Scientist: The target is glutaredoxin 3, from a family of thiol-disulfide redox proteins, and the binder is a nanobody.

Target sequence: MTKVMMYTLSTCPWCKKTKQWFNDRNIPFDFVDYDKAEKDEQKVIQDRVRKENLTLSFPIVYIDDKVIQGYSPDKYDEMMSKK

Starting nanobody: EVQLVESGGGLVQAGDSLRLSCTASGRTSSIGLMAWFRQAPGKEREFVSVILWSDGIADYADSVRGRFSISADSAKNTVYLQMNSLKPEDTAVYYCAVRLGSSYSWSGYGDDFKHWGQGTQVTVSS

Structure prediction before any mutation:
Amino acid sequence: MTKVMMYTLSTCPWCKKTKQWFNDRNIPFDFVDYDKAEKDEQKVIQDRVRKENLTLSFPIVYIDDKVIQGYSPDKYDEMMSKK
Amino acid sequence: EVQLVESGGGLVQAGDSLRLSCTASGRTSSIGLMAWFRQAPGKEREFVSVILWSDGIADYADSVRGRFSISADSAKNTVYLQMNSLKPEDTAVYYCAVRLGSSYSWSGYGDDFKHWGQGTQVTVSS
Repeated sequence: MTKVMMYTLSTCPWCKKTKQWFNDRNIPFDFVDYDKAEKDEQKVIQDRVRKENLTLSFPIVYIDDKVIQGYSPDKYDEMMSKK
Repeated sequence: EVQLVESGGGLVQAGDSLRLSCTASGRTSSIGLMAWFRQAPGKEREFVSVILWSDGIADYADSVRGRFSISADSAKNTVYLQMNSLKPEDTAVYYCAVRLGSSYSWSGYGDDFKHWGQGTQVTVSS
């Protein structure tokens, strides 16, 4: 089963569009709203983003072991349909 | 070369409504996000609301959710902020801001916005 997880903001329209894209396709996902997370969890997210050479800009979408930053339906389709 | 003009501020009583307008002019063909921020005396500027220019999807700070509504009229290059059930803590200078381009992500901070209006004062008395 493909595992989808994302870091989002509770105030981000791109994050809303991304969640809707997965919901429309009945693809389950977990998420963490960065702006609502506790300080120590925020630091963990910051460290992960830095290690991955990304910016702290949302959404950040993980599909299994692949990461896609930003609302990008074409990339989501690619990751969901083949390896 | 984008200019932003806010209007609609004023003095009102708690519980009243106000509608702010922000009109963009100049090189507006690539507007991606429009947003409202506010700054109260002695406080840092804070996010209020944001709207995607392309399809009108919007979001709000928790402190205004359910009371404020953002909308856009792309034909007039104008965004509106309808502020209902105003409280004294809503007293601030309200700034309109625009981000050009379509990066498809956002940090949630005003630093992403390069074009700002001069601000319009909203004062809510108790």

What does the site look like?

Colleague: It includes the target's helical residues Pro13, Trp14, Lys16, Lys17 and Lys36, plus loop residues 9 to 12, 56 to 59, Gly70 and Tyr71. Numbering runs sequentially along each chain, with no antibody scheme. All structures and outcomes here come from computed interfaces, not measured affinities. Each variant is compared with the baseline, the best design so far.

Scientist: The binder's Leu52, in CDR2, rests against the target's Pro13, Trp14 and Lys17. Does L52W improve binding, or is it a liability?

Colleague: It's a predicted liability, so Leu52 stays. No reliable bound arrangement emerges, perhaps because the indole is too bulky for that space.

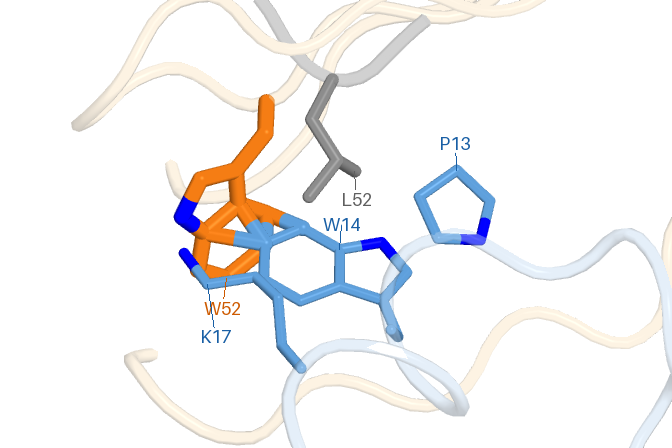
L52W beside Pro13, Trp14 and Lys17, with the old side chain gray, the new one orange and target residues blue. The close-ups each come from a single predicted structure, whose polar contacts are dashed; some don't hold up in repeat predictions, and the text doesn't count them.

Scientist: Ile57, also in CDR2, touches the target's Pro13 and Lys17. Does I57W damage binding?

Colleague: It does; predicted binding suffers. The binder has no convincing placement, and I suspect the large ring crowds the target's helix.

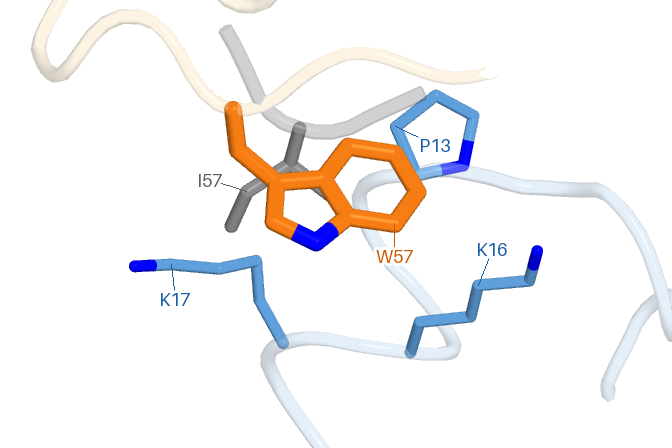
I57W with target Pro13, Lys16 and Lys17.

Scientist: In CDR3, Ser107 only grazes the target's Leu9, Leu56 and Ser57. Would S107T be worth keeping?

Colleague: Not especially; predicted binding barely changes. Threonine, with its extra methyl, settles against Ser57, while the binder's Leu52 loses contact with Lys17. The baseline stands.

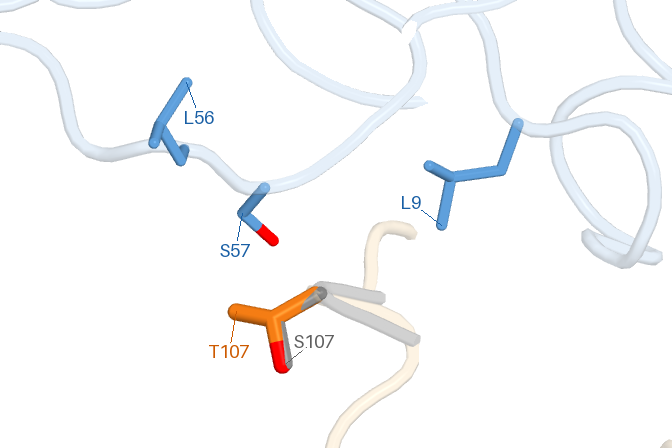
S107T with target Leu9, Leu56 and Ser57.

Scientist: Is L52Y, replacing the leucine against the target's Pro13, Trp14 and Lys17, likely to gain or lose affinity?

Colleague: Likely to lose it, by prediction. The docking becomes uncertain. Tyrosine is smaller than tryptophan, but its rigid ring may still fit poorly.

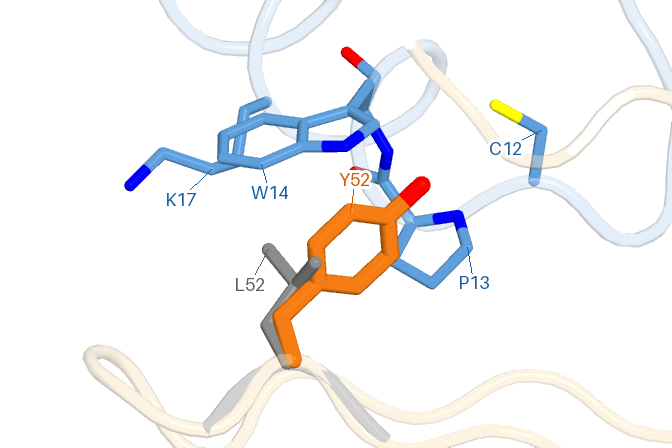
L52Y laid onto the earlier design's pose, with target Cys12, Pro13, Trp14 and Lys17.

Scientist: How would you categorise L52F, at that same contact: affinity-enhancing, reducing or neutral?

Colleague: Affinity-reducing in the model, again without a trustworthy pose. Phenylalanine lacks tyrosine's hydroxyl, so the shared problem is probably the ring.

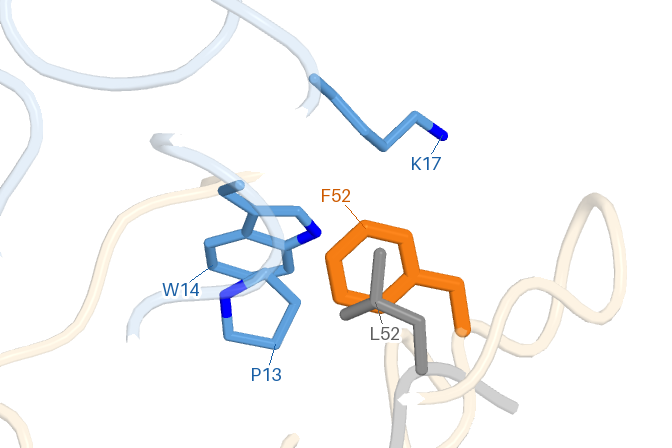
L52F with target Pro13, Trp14 and Lys17.

Scientist: Asp55 in CDR2 forms a salt bridge with the target's Lys17. Does the nanobody bind better with D55Q?

Colleague: No, it's predicted to bind worse, and no dependable complex forms. Glutamine can hydrogen-bond, but it lacks the negative charge that presumably holds the lysine.

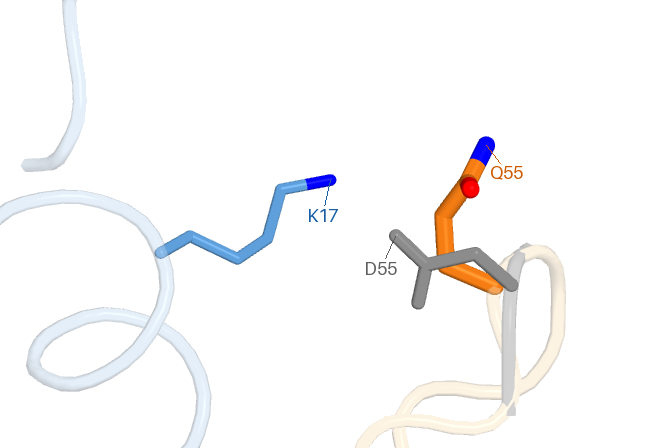
D55Q laid onto the earlier design's pose, with target Lys17.

Scientist: Does D55T, replacing that same partner of Lys17, help or hurt?

Colleague: It's predicted to hurt, leaving the pose unresolved. A long and a short neutral side chain both fall behind aspartate, which suggests charge matters. Asp55 stays.

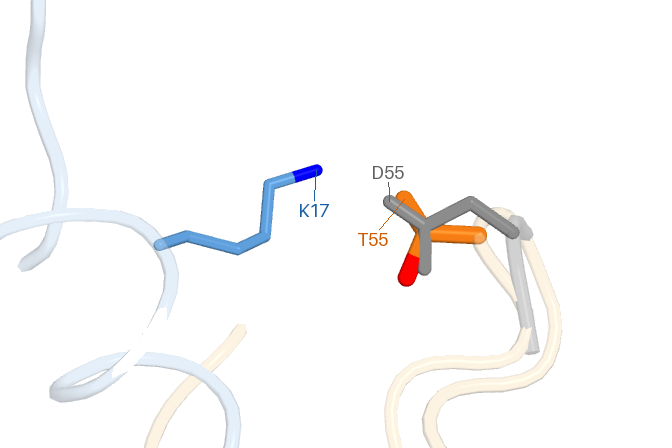
D55T laid onto the earlier design's pose, with target Lys17.

Scientist: I57D puts an acid where isoleucine meets the target's Pro13 and Lys17. Does it damage binding?

Colleague: It doesn't; predicted binding is stable. Aspartate gives up Pro13 but makes a salt bridge to Lys17, possibly an even trade. Elsewhere in the binder, Leu33 reaches Trp14, and Asp59 gains contact with Pro13 as Trp106 loses it. The baseline is unchanged.

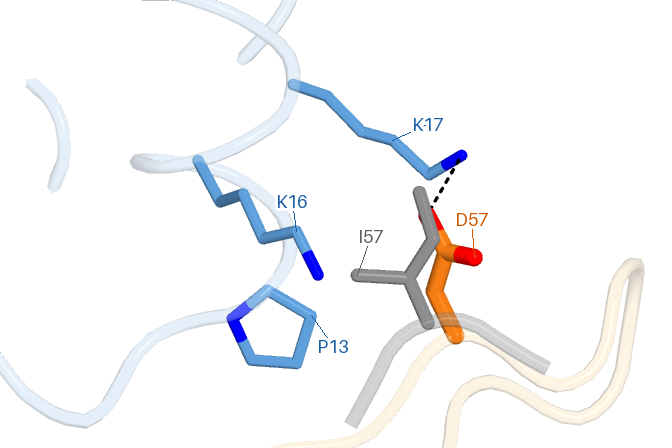
I57D with target Pro13, Lys16 and Lys17.

Scientist: Would I57L, rearranging the side chain on Pro13 and Lys17, be worth keeping?

Colleague: Not especially; modelled binding hardly moves. Leucine retains both contacts and adds the target's Lys16, so touching more residues need not help.

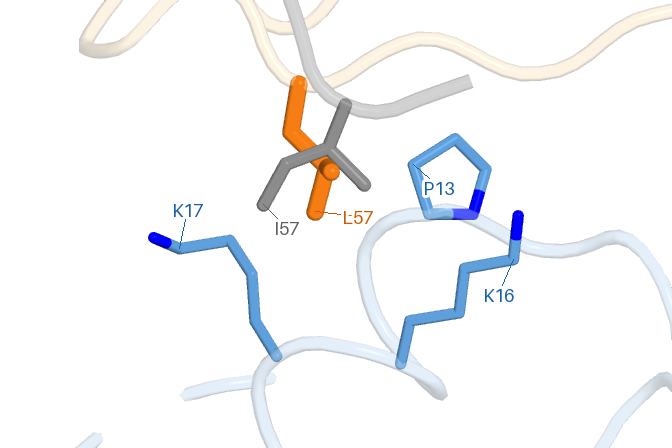
I57L with target Pro13, Lys16 and Lys17.

Scientist: Asp59 in CDR2 lies against the target's Thr11 and Lys16, forming a salt bridge with the latter. Should D59H gain or lose affinity?

Colleague: It's expected to lose affinity, and its placement is unreliable. Histidine removes the negative charge and adds a ring; either could be responsible.

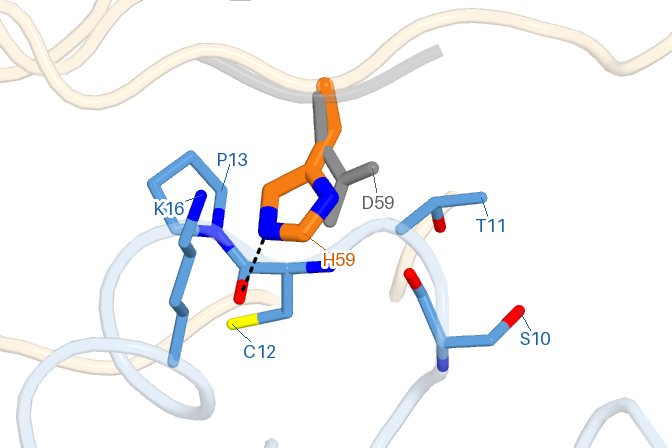
D59H with target Ser10, Thr11, Cys12, Pro13 and Lys16.

Scientist: How would you categorise I57G, which removes the side chain touching Pro13 and Lys17?

Colleague: Affinity-neutral, as predicted, so Ile57 stays. Glycine just brushes Pro13, but the binder's Leu33 and Trp106 pick up Trp14, and Asp59 picks up Pro13. Those neighbours may compensate.

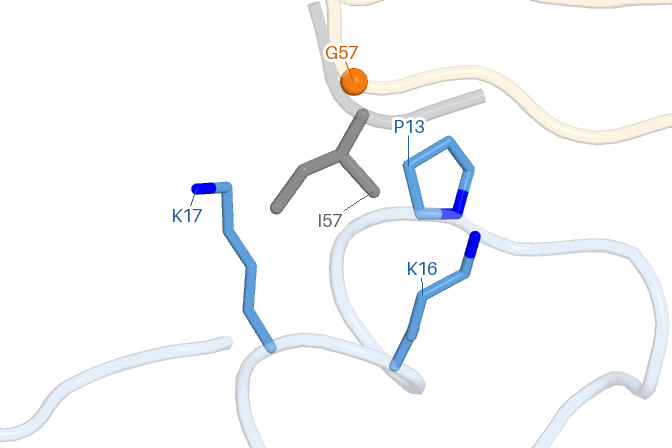
I57G with target Pro13, Lys16 and Lys17.

Scientist: Does the nanobody bind better with I57F at that same Pro13 and Lys17 contact?

Colleague: No, worse in the prediction, with no settled pose. Position 57 tolerates glycine, aspartate and leucine but neither aromatic, suggesting a limit on bulk.

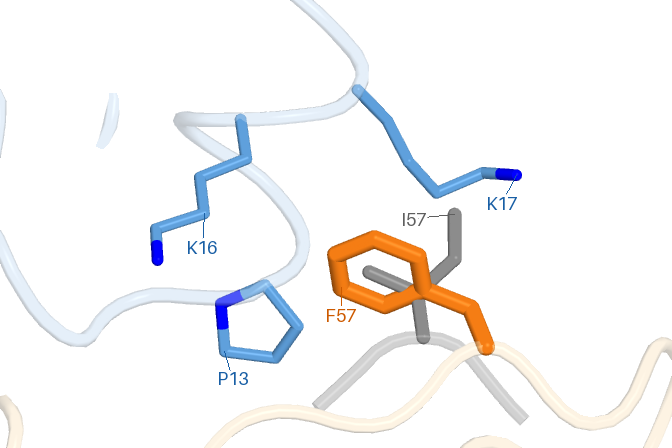
I57F with target Pro13, Lys16 and Lys17.

Scientist: Tyr104 in CDR3 leans on the target's Trp14 and Tyr71, with a backbone-to-backbone hydrogen bond to Tyr71. Is Y104N an improvement or a liability?

Colleague: It improves predicted binding and becomes the baseline. Asparagine touches Gly70 and Tyr71, keeps the backbone bond and adds a side-chain hydrogen bond to Tyr71's backbone. That bond plausibly outweighs the lost ring. Meanwhile, the binder's Asp59 gains Pro13 and Leu52 loses Lys17.

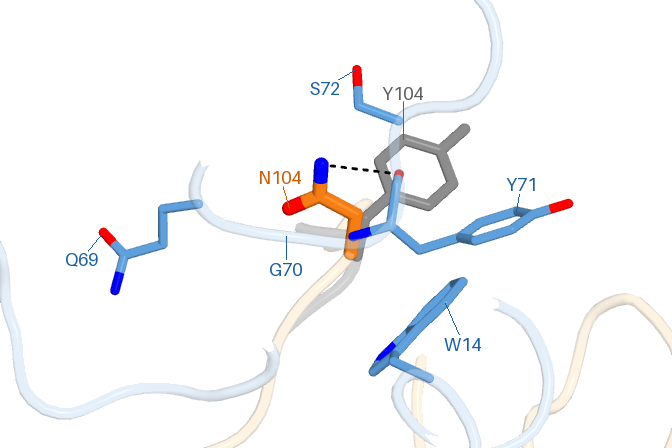
Y104N with target Trp14, Gln69, Gly70, Tyr71 and Ser72.

Scientist: Leu52 now touches just the target's Pro13 and Trp14. Does L52I damage binding?

Colleague: It doesn't; predicted binding improves, and the swap is carried forward. Isoleucine touches the same pair, while Asp59 slips off Pro13. The contacts don't explain the gain, though branching nearer the backbone might fit better.

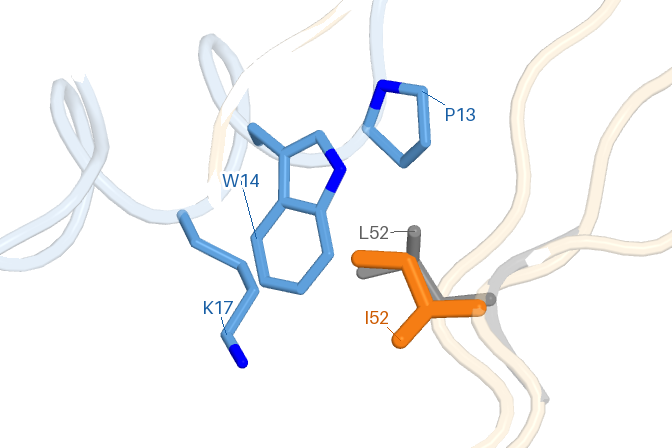
L52I with target Pro13, Trp14 and Lys17.

Scientist: Gly32 in CDR1 has no consistent contact with the target. Would G32N be worth keeping?

Colleague: Yes, modelled binding improves, so it joins the baseline. Asparagine reaches the target's Trp14, and covering more of that ring may be the benefit. The binder's Asn104 loses Gly70, and Trp106 loses Pro13.

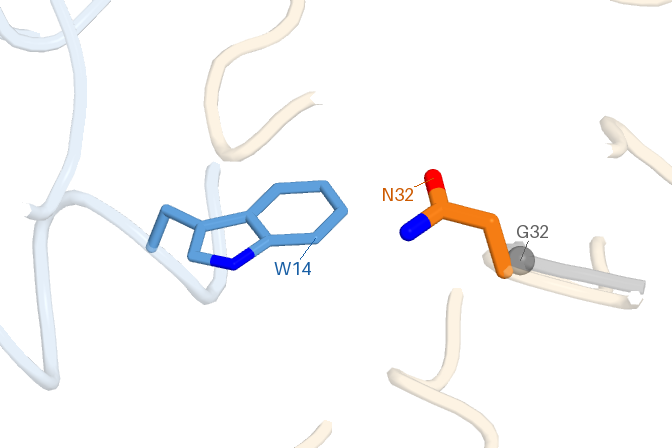
G32N with target Trp14.

Scientist: Asn104 now touches the target's Trp14 and Tyr71, with both hydrogen bonds to Tyr71's backbone. Is N104F likely to gain or lose affinity?

Colleague: It's predicted to lose affinity. Phenylalanine preserves the packing and the backbone-to-backbone bond, but cannot make the side-chain bond, which is the likely cost.

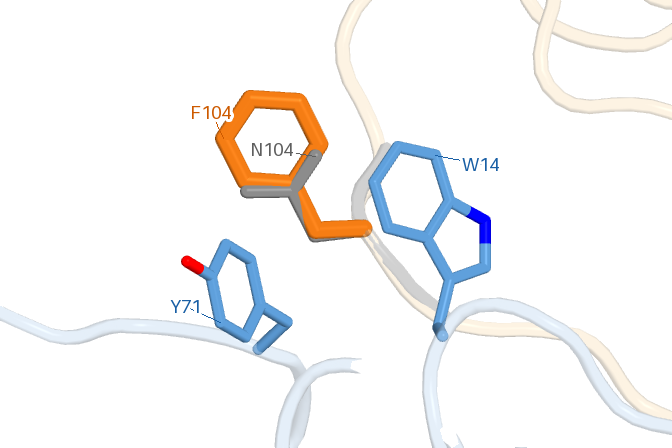
N104F with target Trp14 and Tyr71.

Scientist: How would you categorise N104Q, lengthening the amide that bonds to Tyr71?

Colleague: Affinity-neutral in the model, so Asn104 stays. Glutamine reproduces the packing and both hydrogen bonds. Amides of either length work, supporting the idea that the side-chain bond is what counts.

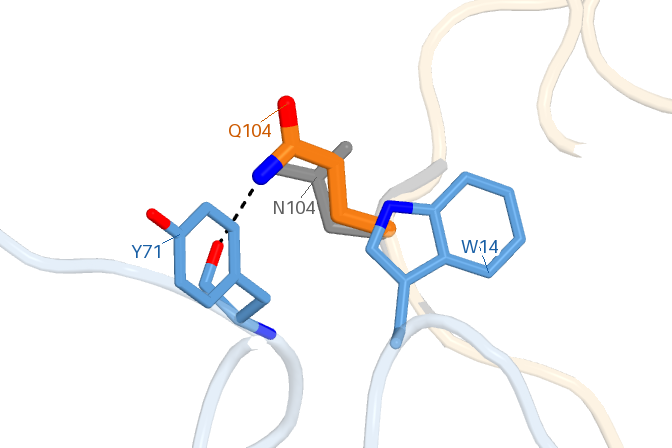
N104Q with target Trp14 and Tyr71.

Scientist: Consider L33I, I57V, S103D and W106F together. Leu33 in CDR1 touches the target's Trp14, Ile57 touches Pro13 and Lys17, and Ser103 in CDR3 skims Trp14. Trp106, also in CDR3, contacts Cys12 and Trp14, and its backbone hydrogen-bonds to Ser57 and to Phe58's backbone. Does this variant bind better?

Colleague: Yes, it's predicted to, and all four swaps enter the baseline. Ile33, Val57 and Asp103 make much the same contacts as before. Phe106 loses Trp14 but keeps Cys12 and both bonds, and the binder's Asp59 gains Cys12. Trimming bulk may let the surfaces settle together, but no single swap can be credited.

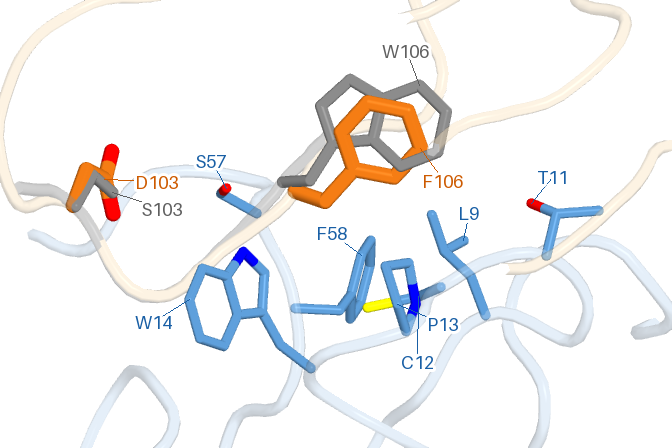
W106F and S103D with target Leu9, Thr11, Cys12, Pro13, Trp14, Ser57 and Phe58.

Scientist: Now take I52L, A58I, D59G and D103E together. Ile52 touches the target's Pro13, Trp14 and Lys17, and the backbone of Ala58 in CDR2 hydrogen-bonds to Lys16. Asp59 contacts Thr11, Cys12 and Lys16 and bonds to Cys12's backbone, while Asp103 skims Trp14. Improvement or liability?

Colleague: A predicted liability, so none is kept. Leu52, Ile58 and Glu103 preserve their contacts, but Gly59 only brushes Thr11 and Lys16. The binder's Asn32 gains Trp14 and Val57 gains Lys16. However, framework Arg65 loses its hydrogen bond to the backbone of target Ser10 and sits near the like-charged Lys16. Removing Asp59 may leave those positive charges unbalanced, though the swaps can't be separated, and leucine has already trailed isoleucine at 52.

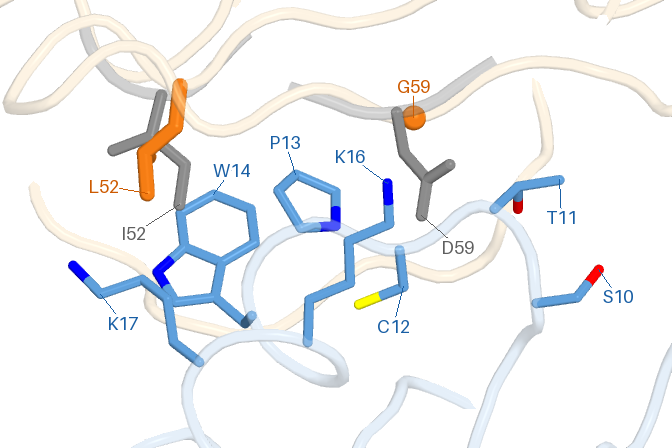
I52L and D59G with target Ser10, Thr11, Cys12, Pro13, Trp14, Lys16 and Lys17.

Scientist: Which design is best overall?

Colleague: The one carrying G32N, L33I, L52I, I57V, S103D, Y104N and W106F. Its predicted binding is far better than the starting design's, and its interface is modelled with confidence.

Final nanobody: EVQLVESGGGLVQAGDSLRLSCTASGRTSSINIMAWFRQAPGKEREFVSVIIWSDGVADYADSVRGRFSISADSAKNTVYLQMNSLKPEDTAVYYCAVRLGSDNSFSGYGDDFKHWGQGTQVTVSS

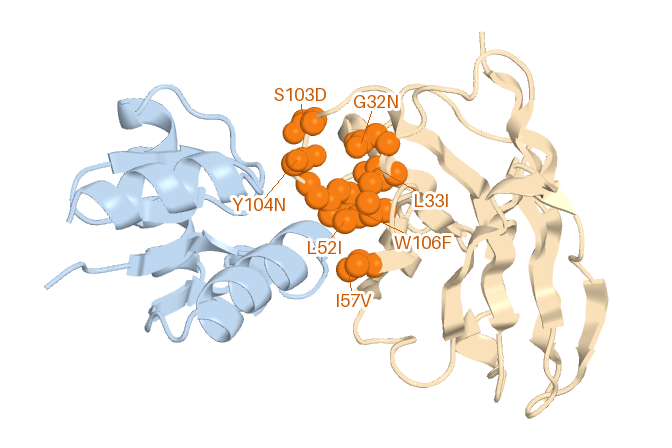
The whole final complex, target pale blue and binder pale orange, with side chains that differ from the start as orange spheres.

Scientist: So what does this target want from a binder?

Colleague: The predictions favor compact aliphatic side chains around the target's Pro13 and Trp14, supplied by the binder's Ile33, Val50, Ile52 and Val57. Asparagine at 32 also helps, although its contact with Trp14 doesn't persist in the final design.

They favor acids facing the lysines: binder Asp55 pairs with Lys17, and Asp59 lies against Lys16 while bonding to Cys12's backbone. In the framework, Asp62 pairs with Lys36, Phe47 covers Thr11 and Arg65 bonds to Ser10's backbone, though none of these three is tested by a swap.

In CDR3, they favor an amide at 104 to bond with the backbone of target Tyr71. Beside it, Ser105 and the backbone of Phe106 hold the target's Ser57 and Phe58 through hydrogen bonds. Going by the predictions, avoid aromatic rings at binder positions 52, 57 and 104, and avoid giving up the aspartates at 55 and 59.